Target, acylphosphatase from Frankiaceae: MPTPPSQSATSATVGGGSAGSVEPIRLTASVFGLVQGVGFRDYVRTKGRRLGLVGSATNRPDGGVDVIAEGPAEGCDALLELLVTGHTPGRTDRVEHAIGPAVGGLAGFVRR

Starting antibody Fv, numbered sequentially along each of VH and VL: VH: QITLKESGPTLVKPTQTLTLTCTVSGFSLTSYNVHWIRQPPGKALEWLGVIWHDGSTDYNAAFMSRLTITKDNSKNQVVLTMNNMDPVDTATYYCARTPVFEGHFDYWGQGTLVTVSS VL: DIQMTQSPSSLSASVGDRVTITCKASQDVELFLAWYQQKPGKAPKLLIYDAFARHTGVPDRFSGSGYGTDFTFTISSLQPEDIATYFCQQSLELPYTFGQGTKLEIK

A model of the two together, with the target as the first chain:
């Protein structure tokens, strides 16, 4: 998005999002299945940025991918739903996840 | 069953104001975004604007001075108002929805042809 | 605004043929590209979103691929009911913009 943080293509946040007192949250997820080498990390990065999130998607030694995302609760919930339903490249067999308060220290949404 | 249906006048005189109503069923206007899109005869679709699930709006800059989109969540209605109609505004007008955080139109109304003519 | 250019503008093919339509964006739209089918006098119908994902109920003969500026839509084996105009749409930024369409006929 040429104007991603402030524009309507990120729709949920422009004119009526949980502005003001919104506390960012952290989603952590481990995704297992055929998720390495299939474009999964790039897909998660791209969708995460669209959702107004910062975070990372990191390949695991066991073939899974670890996803960390921080930002508005509505965006983290949408990303989690994407992961759990398996509407992602490859094949998702299992997702382990946790929600907690944001920790901070993240910039952008990166793949590792 | 998810439906959207456009209603309003099919003939409008130049300079008049067009008002179209999109009546939706099978989903909540607080959970989906509704857009207005038009298609002049034989031409590409043109995006006009959106009312987001939270009630905020955005408009195509080419039409911004003439457009207003409003909704009534309890009546399942989204209303397009377009001022100062001109014969070049003759088109089929659609309402269509997107899921929150998505930009693809998963359901469309059937469309209504609006002719602007003296 | 992001311009969407399709090719070809029209084509004729036989039942069973593989059909390929391309869409080029004037600037990077990442994966935010959808494909629609529109039959005469009808509203568009979503086939593909996120460049590759089939919408619910769409037969698997319809597929899409691409990233950035160059996108491809394919019908693997053309059926008689696939007569329609097909068009792409970007949703990276507002205003959302549409290709002018490819009219597909069966010869």
């Amino acid at each position: 998005m040429p104007t991603p943080p402030s524009q309507s293509a990120t729709s949920a946040t422009v004119g009526g999002g949980s502005a003001g007192s919104v506390e960012p949250i952290r989603l952590t997820a481990s995704v297992f299945g055929l998720v390495q080498g299939v474009g999964f990390r790039d897909y998660v990065r791209t969708k995460g940025r669209r959702l107004g999130l910062v975070g990372s998607a990191t390949n695991r030694p066991d073939g899974g991918v670890d996803v960390i995302a921080e930002g508005p609760a509505e965006g983290c919930d949408a990303l989690l739903e994407l992961l759990v339903t398996g509407h992602t490249p490859g094949r998702t067999d299992r997702v382990e996840h946790a929600i907690g308060p944001a920790v901070g220290g993240l910039a952008g949404f990166v793949r590792r | 069953q998810i439906t959207l249906k456009e209603s309003g006048p099919t003939l409008v005189k130049p300079t008049q104001t067009l008002t179209l109503t999109c009546t939706v069923s099978g989903f909540s206007l607080t959970s989906y975004n509704v857009h207005w899109i038009r298609q002049p005869p034989g031409k590409a679709l043109e995006w006009l604007g959106v009312i987001w699930h939270d009630g905020s709006t955005d408009y195509n800059a080419a039409f911004m001075s003439r457009l207003t989109i409003t909704k009534d969540n309890s009546k399942n209605q989204v209303v397009l108002t377009m001022n100062n109609m001109d014969p070049v505004d003759t088109a089929t007008y659609y309402c269509a929805r997107t899921p929150v955080f998505e930009g693809h139109f998963d359901y469309w109304g059937q469309g209504t042809l609006v002719t602007v003519s003296s | 605004d992001i311009q969407m250019t399709q090719s070809p503008s029209s084509l004729s093919a036989s039942v069973g043929d593989r059909v390929t339509i391309t869409c080029k964006a004037s600037q990077d739209v990442e994966l935010f590209l959808a494909w629609y089918q529109q039959k005469p006098g009808k509203a568009p119908k979503l086939l593909i979103y996120d460049a590759f994902a089939r919408h619910t109920g769409v037969p698997d003969r319809f597929s899409g691929s691409g990233y950035g500026t160059d996108f491809t839509f394919t019908i693997s084996s053309l059926q008689p009911e696939d007569i329609a105009t097909y068009f792409c749409q970007q949703s990276l930024e507002l205003p959302y913009t549409f290709g002018q369409g490819t009219k597909l006929e069966i010869k």

All structures and outcomes here are computed rather than measured, and real binding may differ.

## VL Glu30Ser/Leu92Ile

Problem: What happens with VL Glu30Ser/Leu92Ile, in CDR-L1 and CDR-L3?

Solution: The variant is expected to be a much weaker binder than the starting design, which remains the reference. VL Glu30 forms a salt bridge with target Arg49, whereas VL Leu92 only grazes the target. The variant cannot be placed reliably. Losing the charge pair is a plausible cause, but the edits are not separated.

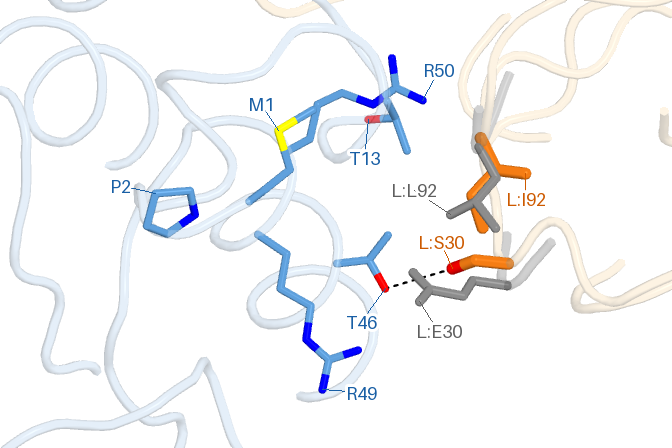
VL Glu30Ser/Leu92Ile with target Thr46, Arg49 and Arg50, showing old side chains in gray, new ones in orange and target residues in blue. Only one of the repeated predictions is pictured each time, with dashes for its possible hydrogen bonds; only those that persist from model to model count as bonds in the text.

## VH Ser56Gly and VL Glu93His/Leu94Glu

Problem: How does VH Ser56Gly in CDR-H2 fare alongside VL Glu93His/Leu94Glu in CDR-L3?

Solution: The calculation strongly disfavors the combination, so it is dropped. In the reference, VH Ser56 brushes target Gly16 and neither VL residue makes a steady contact. Those contacts do not explain why the variant lacks a dependable pose.

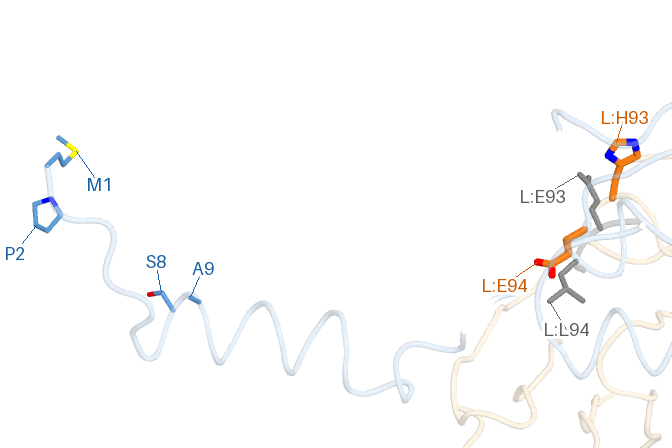
VL Glu93His/Leu94Glu with target Met1, Pro2, Ser8 and Ala9.

## VH Val100Lys

Problem: What does a positive charge in CDR-H3, from VH Val100Lys, do?

Solution: It is predicted to improve binding, and this variant becomes the reference. Valine has no steady partner, but lysine forms a salt bridge with target Glu74 as the pose shifts. Its long, charged side chain probably exploits a helical acid that valine cannot engage.

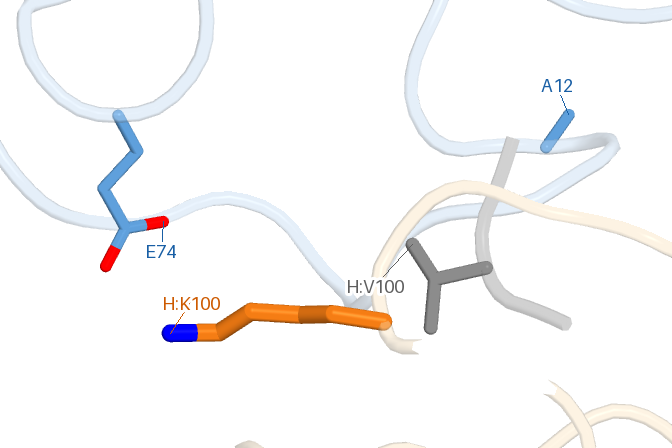
VH Val100Lys with target Ala12 and Glu74.

## VH His53Ser/Lys100Ser/Phe101Tyr

Problem: What follows from VH His53Ser/Lys100Ser/Phe101Tyr, spanning CDR-H2 and CDR-H3?

Solution: The variant is predicted to bind far more weakly, and the reference stands. Neither serine holds a contact, so the salt bridge to target Glu74 disappears. The pose moves, and VH Trp52 leaves target Gly16. VH Tyr101 still rests against target Leu51 and Glu74 and adds a backbone hydrogen bond to target Arg50. The lost bridge is the likeliest cause, though it is not isolated.

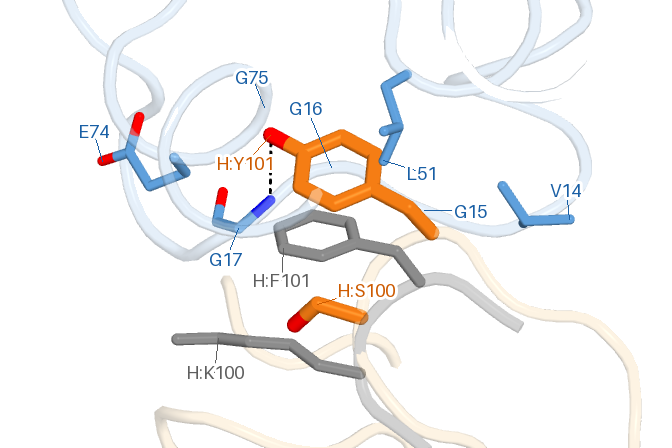
VH Lys100Ser/Phe101Tyr with target Gly16, Leu51 and Glu74.

## VH Lys100Val and VL Glu30His/Leu92Glu

Problem: What if VH Lys100Val accompanies VL Glu30His/Leu92Glu?

Solution: Together they are predicted to impair binding severely, and none is kept. The residues that bridge to target Glu74 and Arg49 are both replaced, and no trustworthy pose emerges. Removing two charge pairs could account for this, although the new acid at VL 92 may contribute.

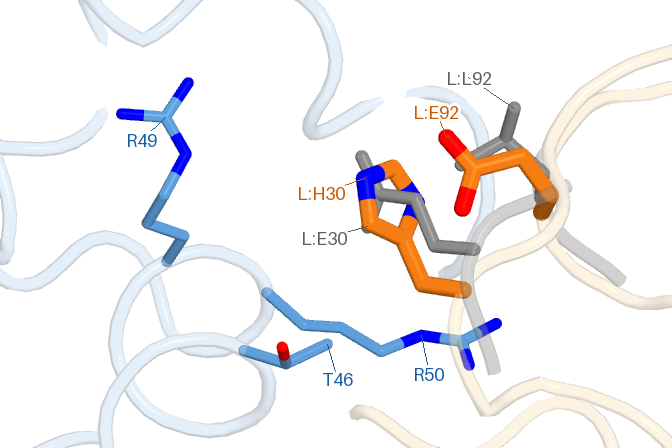
VL Glu30His/Leu92Glu with target Thr46, Arg49 and Arg50.

## VH Glu102Trp/Gly103Gln and VL Phe52Ser

Problem: How do VH Glu102Trp/Gly103Gln in CDR-H3 and VL Phe52Ser in CDR-L2 affect the design?

Solution: This set is predicted to be very harmful and is discarded. In the reference, VH Glu102 pairs with target Lys47, VH Gly103 skims target Val14 and Arg50, and VL Phe52 lies against target Tyr43 and Pro89. The variant's placement is uncertain, leaving lost charge, lost aromatic packing and added bulk as possible causes.

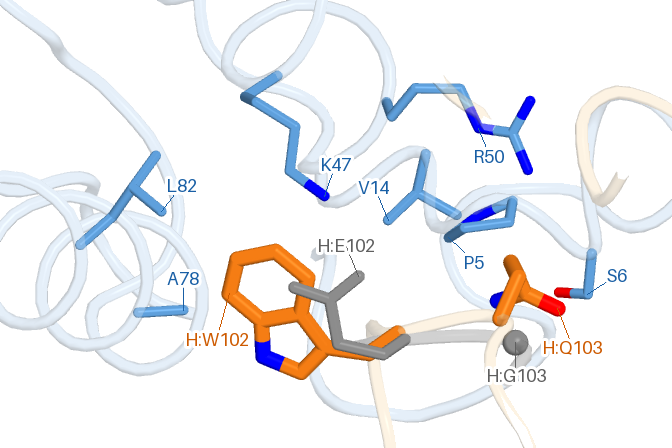
VH Glu102Trp/Gly103Gln with target Val14, Lys47 and Arg50.

## VL Tyr49Ser

Problem: Does the framework edit VL Tyr49Ser change anything?

Solution: It is predicted to be harmless but brings no gain, so the reference is unchanged. Serine gives up a faint touch on target His87, while VL Tyr96 picks up packing against target Thr13. The ring at VL 49 seems to contribute little.

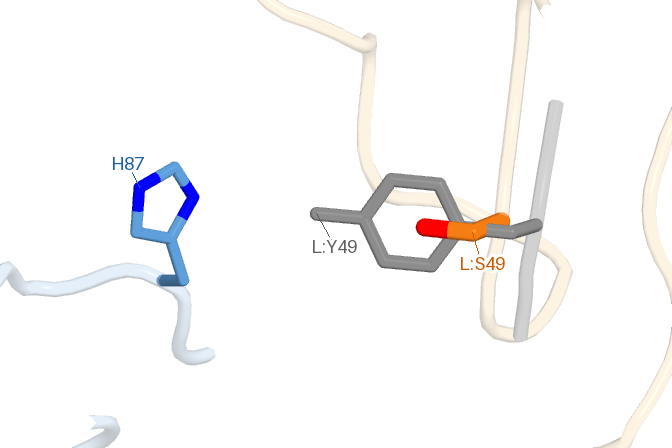
VL Tyr49Ser with target His87.

## VH Phe101Tyr and VL Phe52Tyr

Problem: What comes of adding two ring hydroxyls through VH Phe101Tyr and VL Phe52Tyr?

Solution: Predicted binding is about the same, and the reference stays. VH Tyr101 retains target Leu51 and Ala78 but loses Glu74. VL Tyr52 retains target Pro89 and trades packing on Tyr43 for a hydrogen bond to the His87 backbone.

In the shifted pose, VL Asp50 also loses target Tyr43, while VL Tyr67 hydrogen-bonds to target Arg45 and Thr46. The gains and losses appear to cancel.

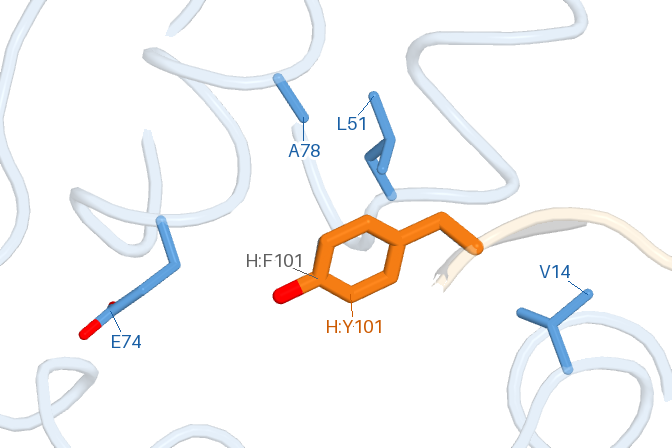
VH Phe101Tyr with target Leu51, Glu74 and Ala78.

## VL Phe32Lys

Problem: How does CDR-L1 respond to VL Phe32Lys?

Solution: A much weaker binder is expected, so the edit is dropped. Phenylalanine sits against target Thr46 and Arg50, while the lysine variant has no reliable pose. A positive charge probably suits this helix poorly, since target Lys47 and Arg50 are themselves positive.

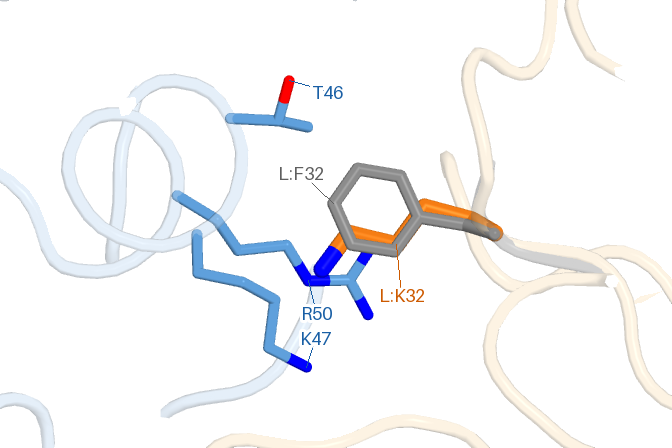
VL Phe32Lys laid onto the reference's pose, with target Thr46, Lys47 and Arg50.

## VH Trp52Tyr/Glu102Ile

Problem: What is the effect of VH Trp52Tyr/Glu102Ile, in CDR-H2 and CDR-H3?

Solution: The pair is heavily disfavored by the calculation and is not kept. In the reference, VH Trp52 covers target Val14, Gly15 and Gly16, and VH Glu102 bridges to target Lys47. The variant cannot be positioned with confidence. Both variants lacking VH Glu102 fare badly, suggesting that its charge matters, though each carries other edits.

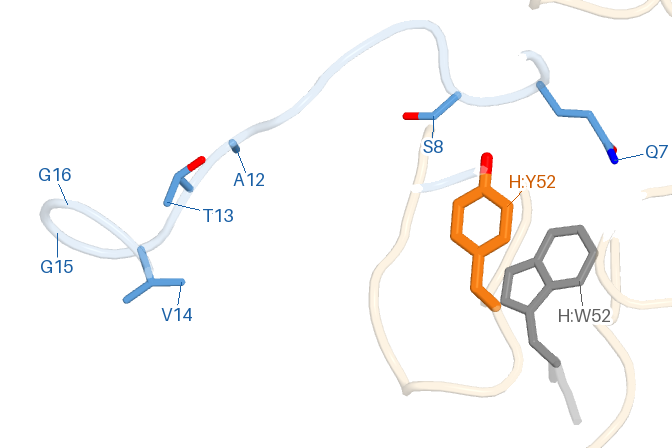
VH Trp52Tyr with target Val14, Gly15 and Gly16.

## VL Phe52Asn

Problem: What does VL Phe52Asn, a smaller, polar residue in CDR-L2, do?

Solution: The variant is predicted to bind more weakly, so phenylalanine stays. Its ring packs against target Tyr43 and Pro89, whereas asparagine finds no lasting contact. Since tyrosine is tolerated here in an earlier variant, this patch appears to prefer an aromatic ring.

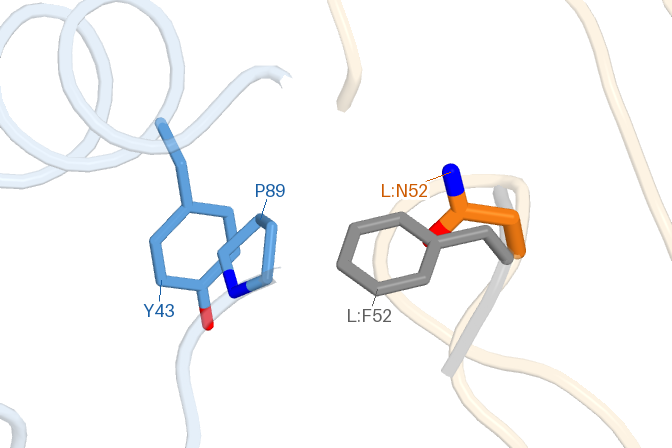
VL Phe52Asn with target Tyr43 and Pro89.

## VH Trp52Lys and VL Leu92Phe

Problem: How does VH Trp52Lys combine with VL Leu92Phe?

Solution: The pair is predicted to be helpful, giving a new reference. VH Lys52 abandons the tryptophan's packing on target Val14 through Gly16, and VL Phe92, like leucine, only grazes target Arg50. The pose adjusts, bringing VL Glu30 against target Thr46. These contacts do not clearly explain the gain, and neither edit can take sole credit.

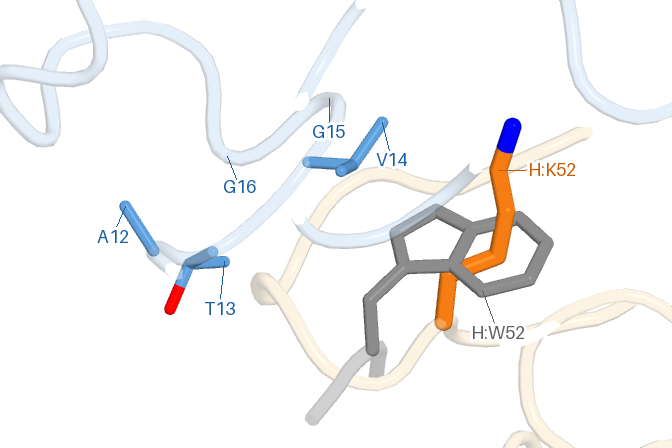
VH Trp52Lys with target Val14, Gly15 and Gly16.

## VL Leu31Phe/Phe32Glu/Ala53Arg

Problem: What results from VL Leu31Phe/Phe32Glu/Ala53Arg, across CDR-L1 and CDR-L2?

Solution: This variant is predicted to bind more tightly and becomes the reference. Where VL Leu31 meets target Tyr43 and Thr46, the larger phenylalanine spans target Asp42, Tyr43 and Pro89. VL Glu32 preserves the packing on target Thr46 and Arg50 and adds a salt bridge to that arginine. VL Arg53 hydrogen-bonds to target Tyr43 and His87, where alanine has no steady contact.

As the pose shifts, VL Tyr96 gains a hydrogen bond to target Arg50 and VH Phe101 loses target Ala78. The contrast with lysine at VL 32 suggests that complementary charge helps, but the three edits share the result.

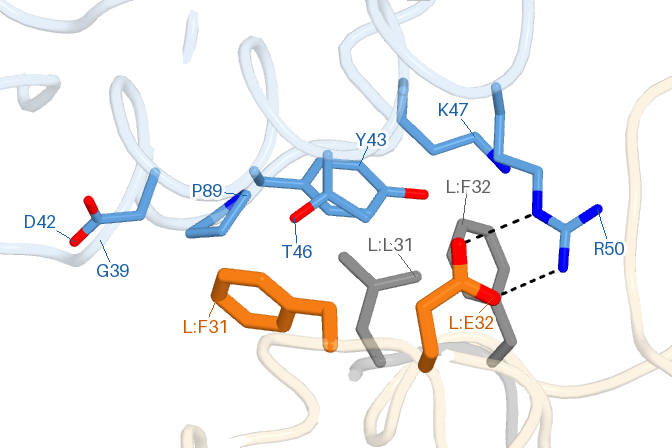
VL Leu31Phe/Phe32Glu with target Asp42, Tyr43, Thr46, Arg50 and Pro89.

## VL Glu30Ala/Phe92Met

Problem: Where does VL Glu30Ala/Phe92Met leave the design?

Solution: It is predicted to impair binding and is not carried forward. VL Ala30 cannot make glutamate's salt bridge to target Arg49 or its hydrogen bond to Thr46. VL Met92 loses a marginal contact, and the altered pose takes VL Phe31 off target Pro89. Every variant lacking VL Glu30 is disfavored, which implicates the acid, although each also changes VL 92.

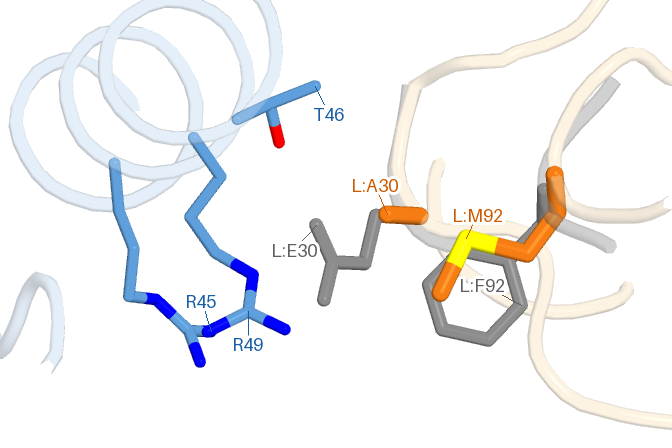
VL Glu30Ala/Phe92Met with target Arg45, Thr46 and Arg49.

## VH Phe101Asn/Gly103Asp

Problem: What happens when VH Phe101Asn/Gly103Asp makes CDR-H3 more polar?

Solution: The variant is expected to be a far weaker binder, and the reference holds. VH Asp103 gains a salt bridge to target Arg50, but VH Asn101 keeps only target Leu51, losing Glu74. The pose changes, VL Tyr96 loses its bond to target Arg50, and VL Arg53 approaches the like-charged target Lys47. One new bridge apparently cannot repay the disruption around it.

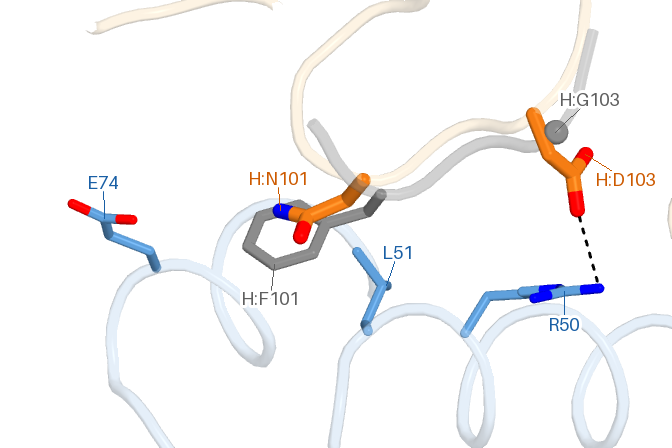
VH Phe101Asn/Gly103Asp with target Arg50, Leu51 and Glu74.

## VL Phe92Arg

Problem: How does VL Phe92Arg in CDR-L3 compare with the reference?

Solution: The calculation favors neither, so phenylalanine remains. The ring only brushes target Arg49, while arginine packs against it in a shifted pose. The added contact may offset repulsion between the two positive charges.

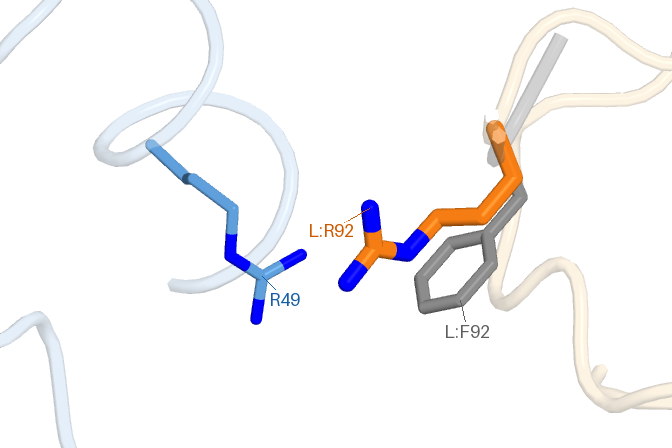
VL Phe92Arg with target Arg49.

## What the target wants

The best design carries VH Trp52Lys/Val100Lys and VL Leu31Phe/Phe32Glu/Ala53Arg/Leu92Phe. It is expected to be a much stronger binder than the starting design, and its interface is predicted with confidence.

Its sequence: VH: QITLKESGPTLVKPTQTLTLTCTVSGFSLTSYNVHWIRQPPGKALEWLGVIKHDGSTDYNAAFMSRLTITKDNSKNQVVLTMNNMDPVDTATYYCARTPKFEGHFDYWGQGTLVTVSS VL: DIQMTQSPSSLSASVGDRVTITCKASQDVEFELAWYQQKPGKAPKLLIYDAFRRHTGVPDRFSGSGYGTDFTFTISSLQPEDIATYFCQQSFELPYTFGQGTKLEIK

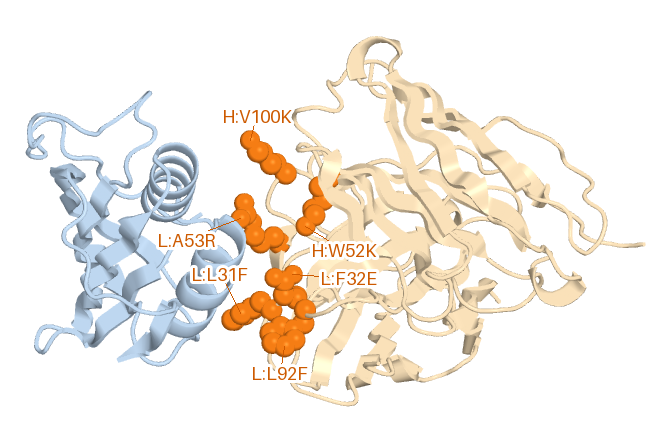
The whole complex, with the target pale blue, the binder pale orange and side chains that differ from the start as orange spheres.

The predictions favor acids facing the target's basic helix: VH Glu102 and VL Asp50 for target Lys47, VL Glu30 for target Arg49, and VL Glu32 for target Arg50. VL Ser91 and Tyr96 add hydrogen bonds to that same Arg50. Target Glu74 calls for the opposite charge, supplied by VH Lys100, the only gain traced to a single edit.

They also favor aromatic rings at VH 101, against target Leu51, and at VL 31 and 52, around target Tyr43 and Pro89. Nearby, VL Arg53 offers a long hydrogen-bond donor to target Tyr43 and His87. VL 49 and 92 appear more permissive.

The calculation disfavors lysine at VL 32, and variants that remove established salt bridges or replace the rings at VL 52 or VH 101 with small polar residues. An extra charge pair seems worthwhile only when the surrounding contacts survive.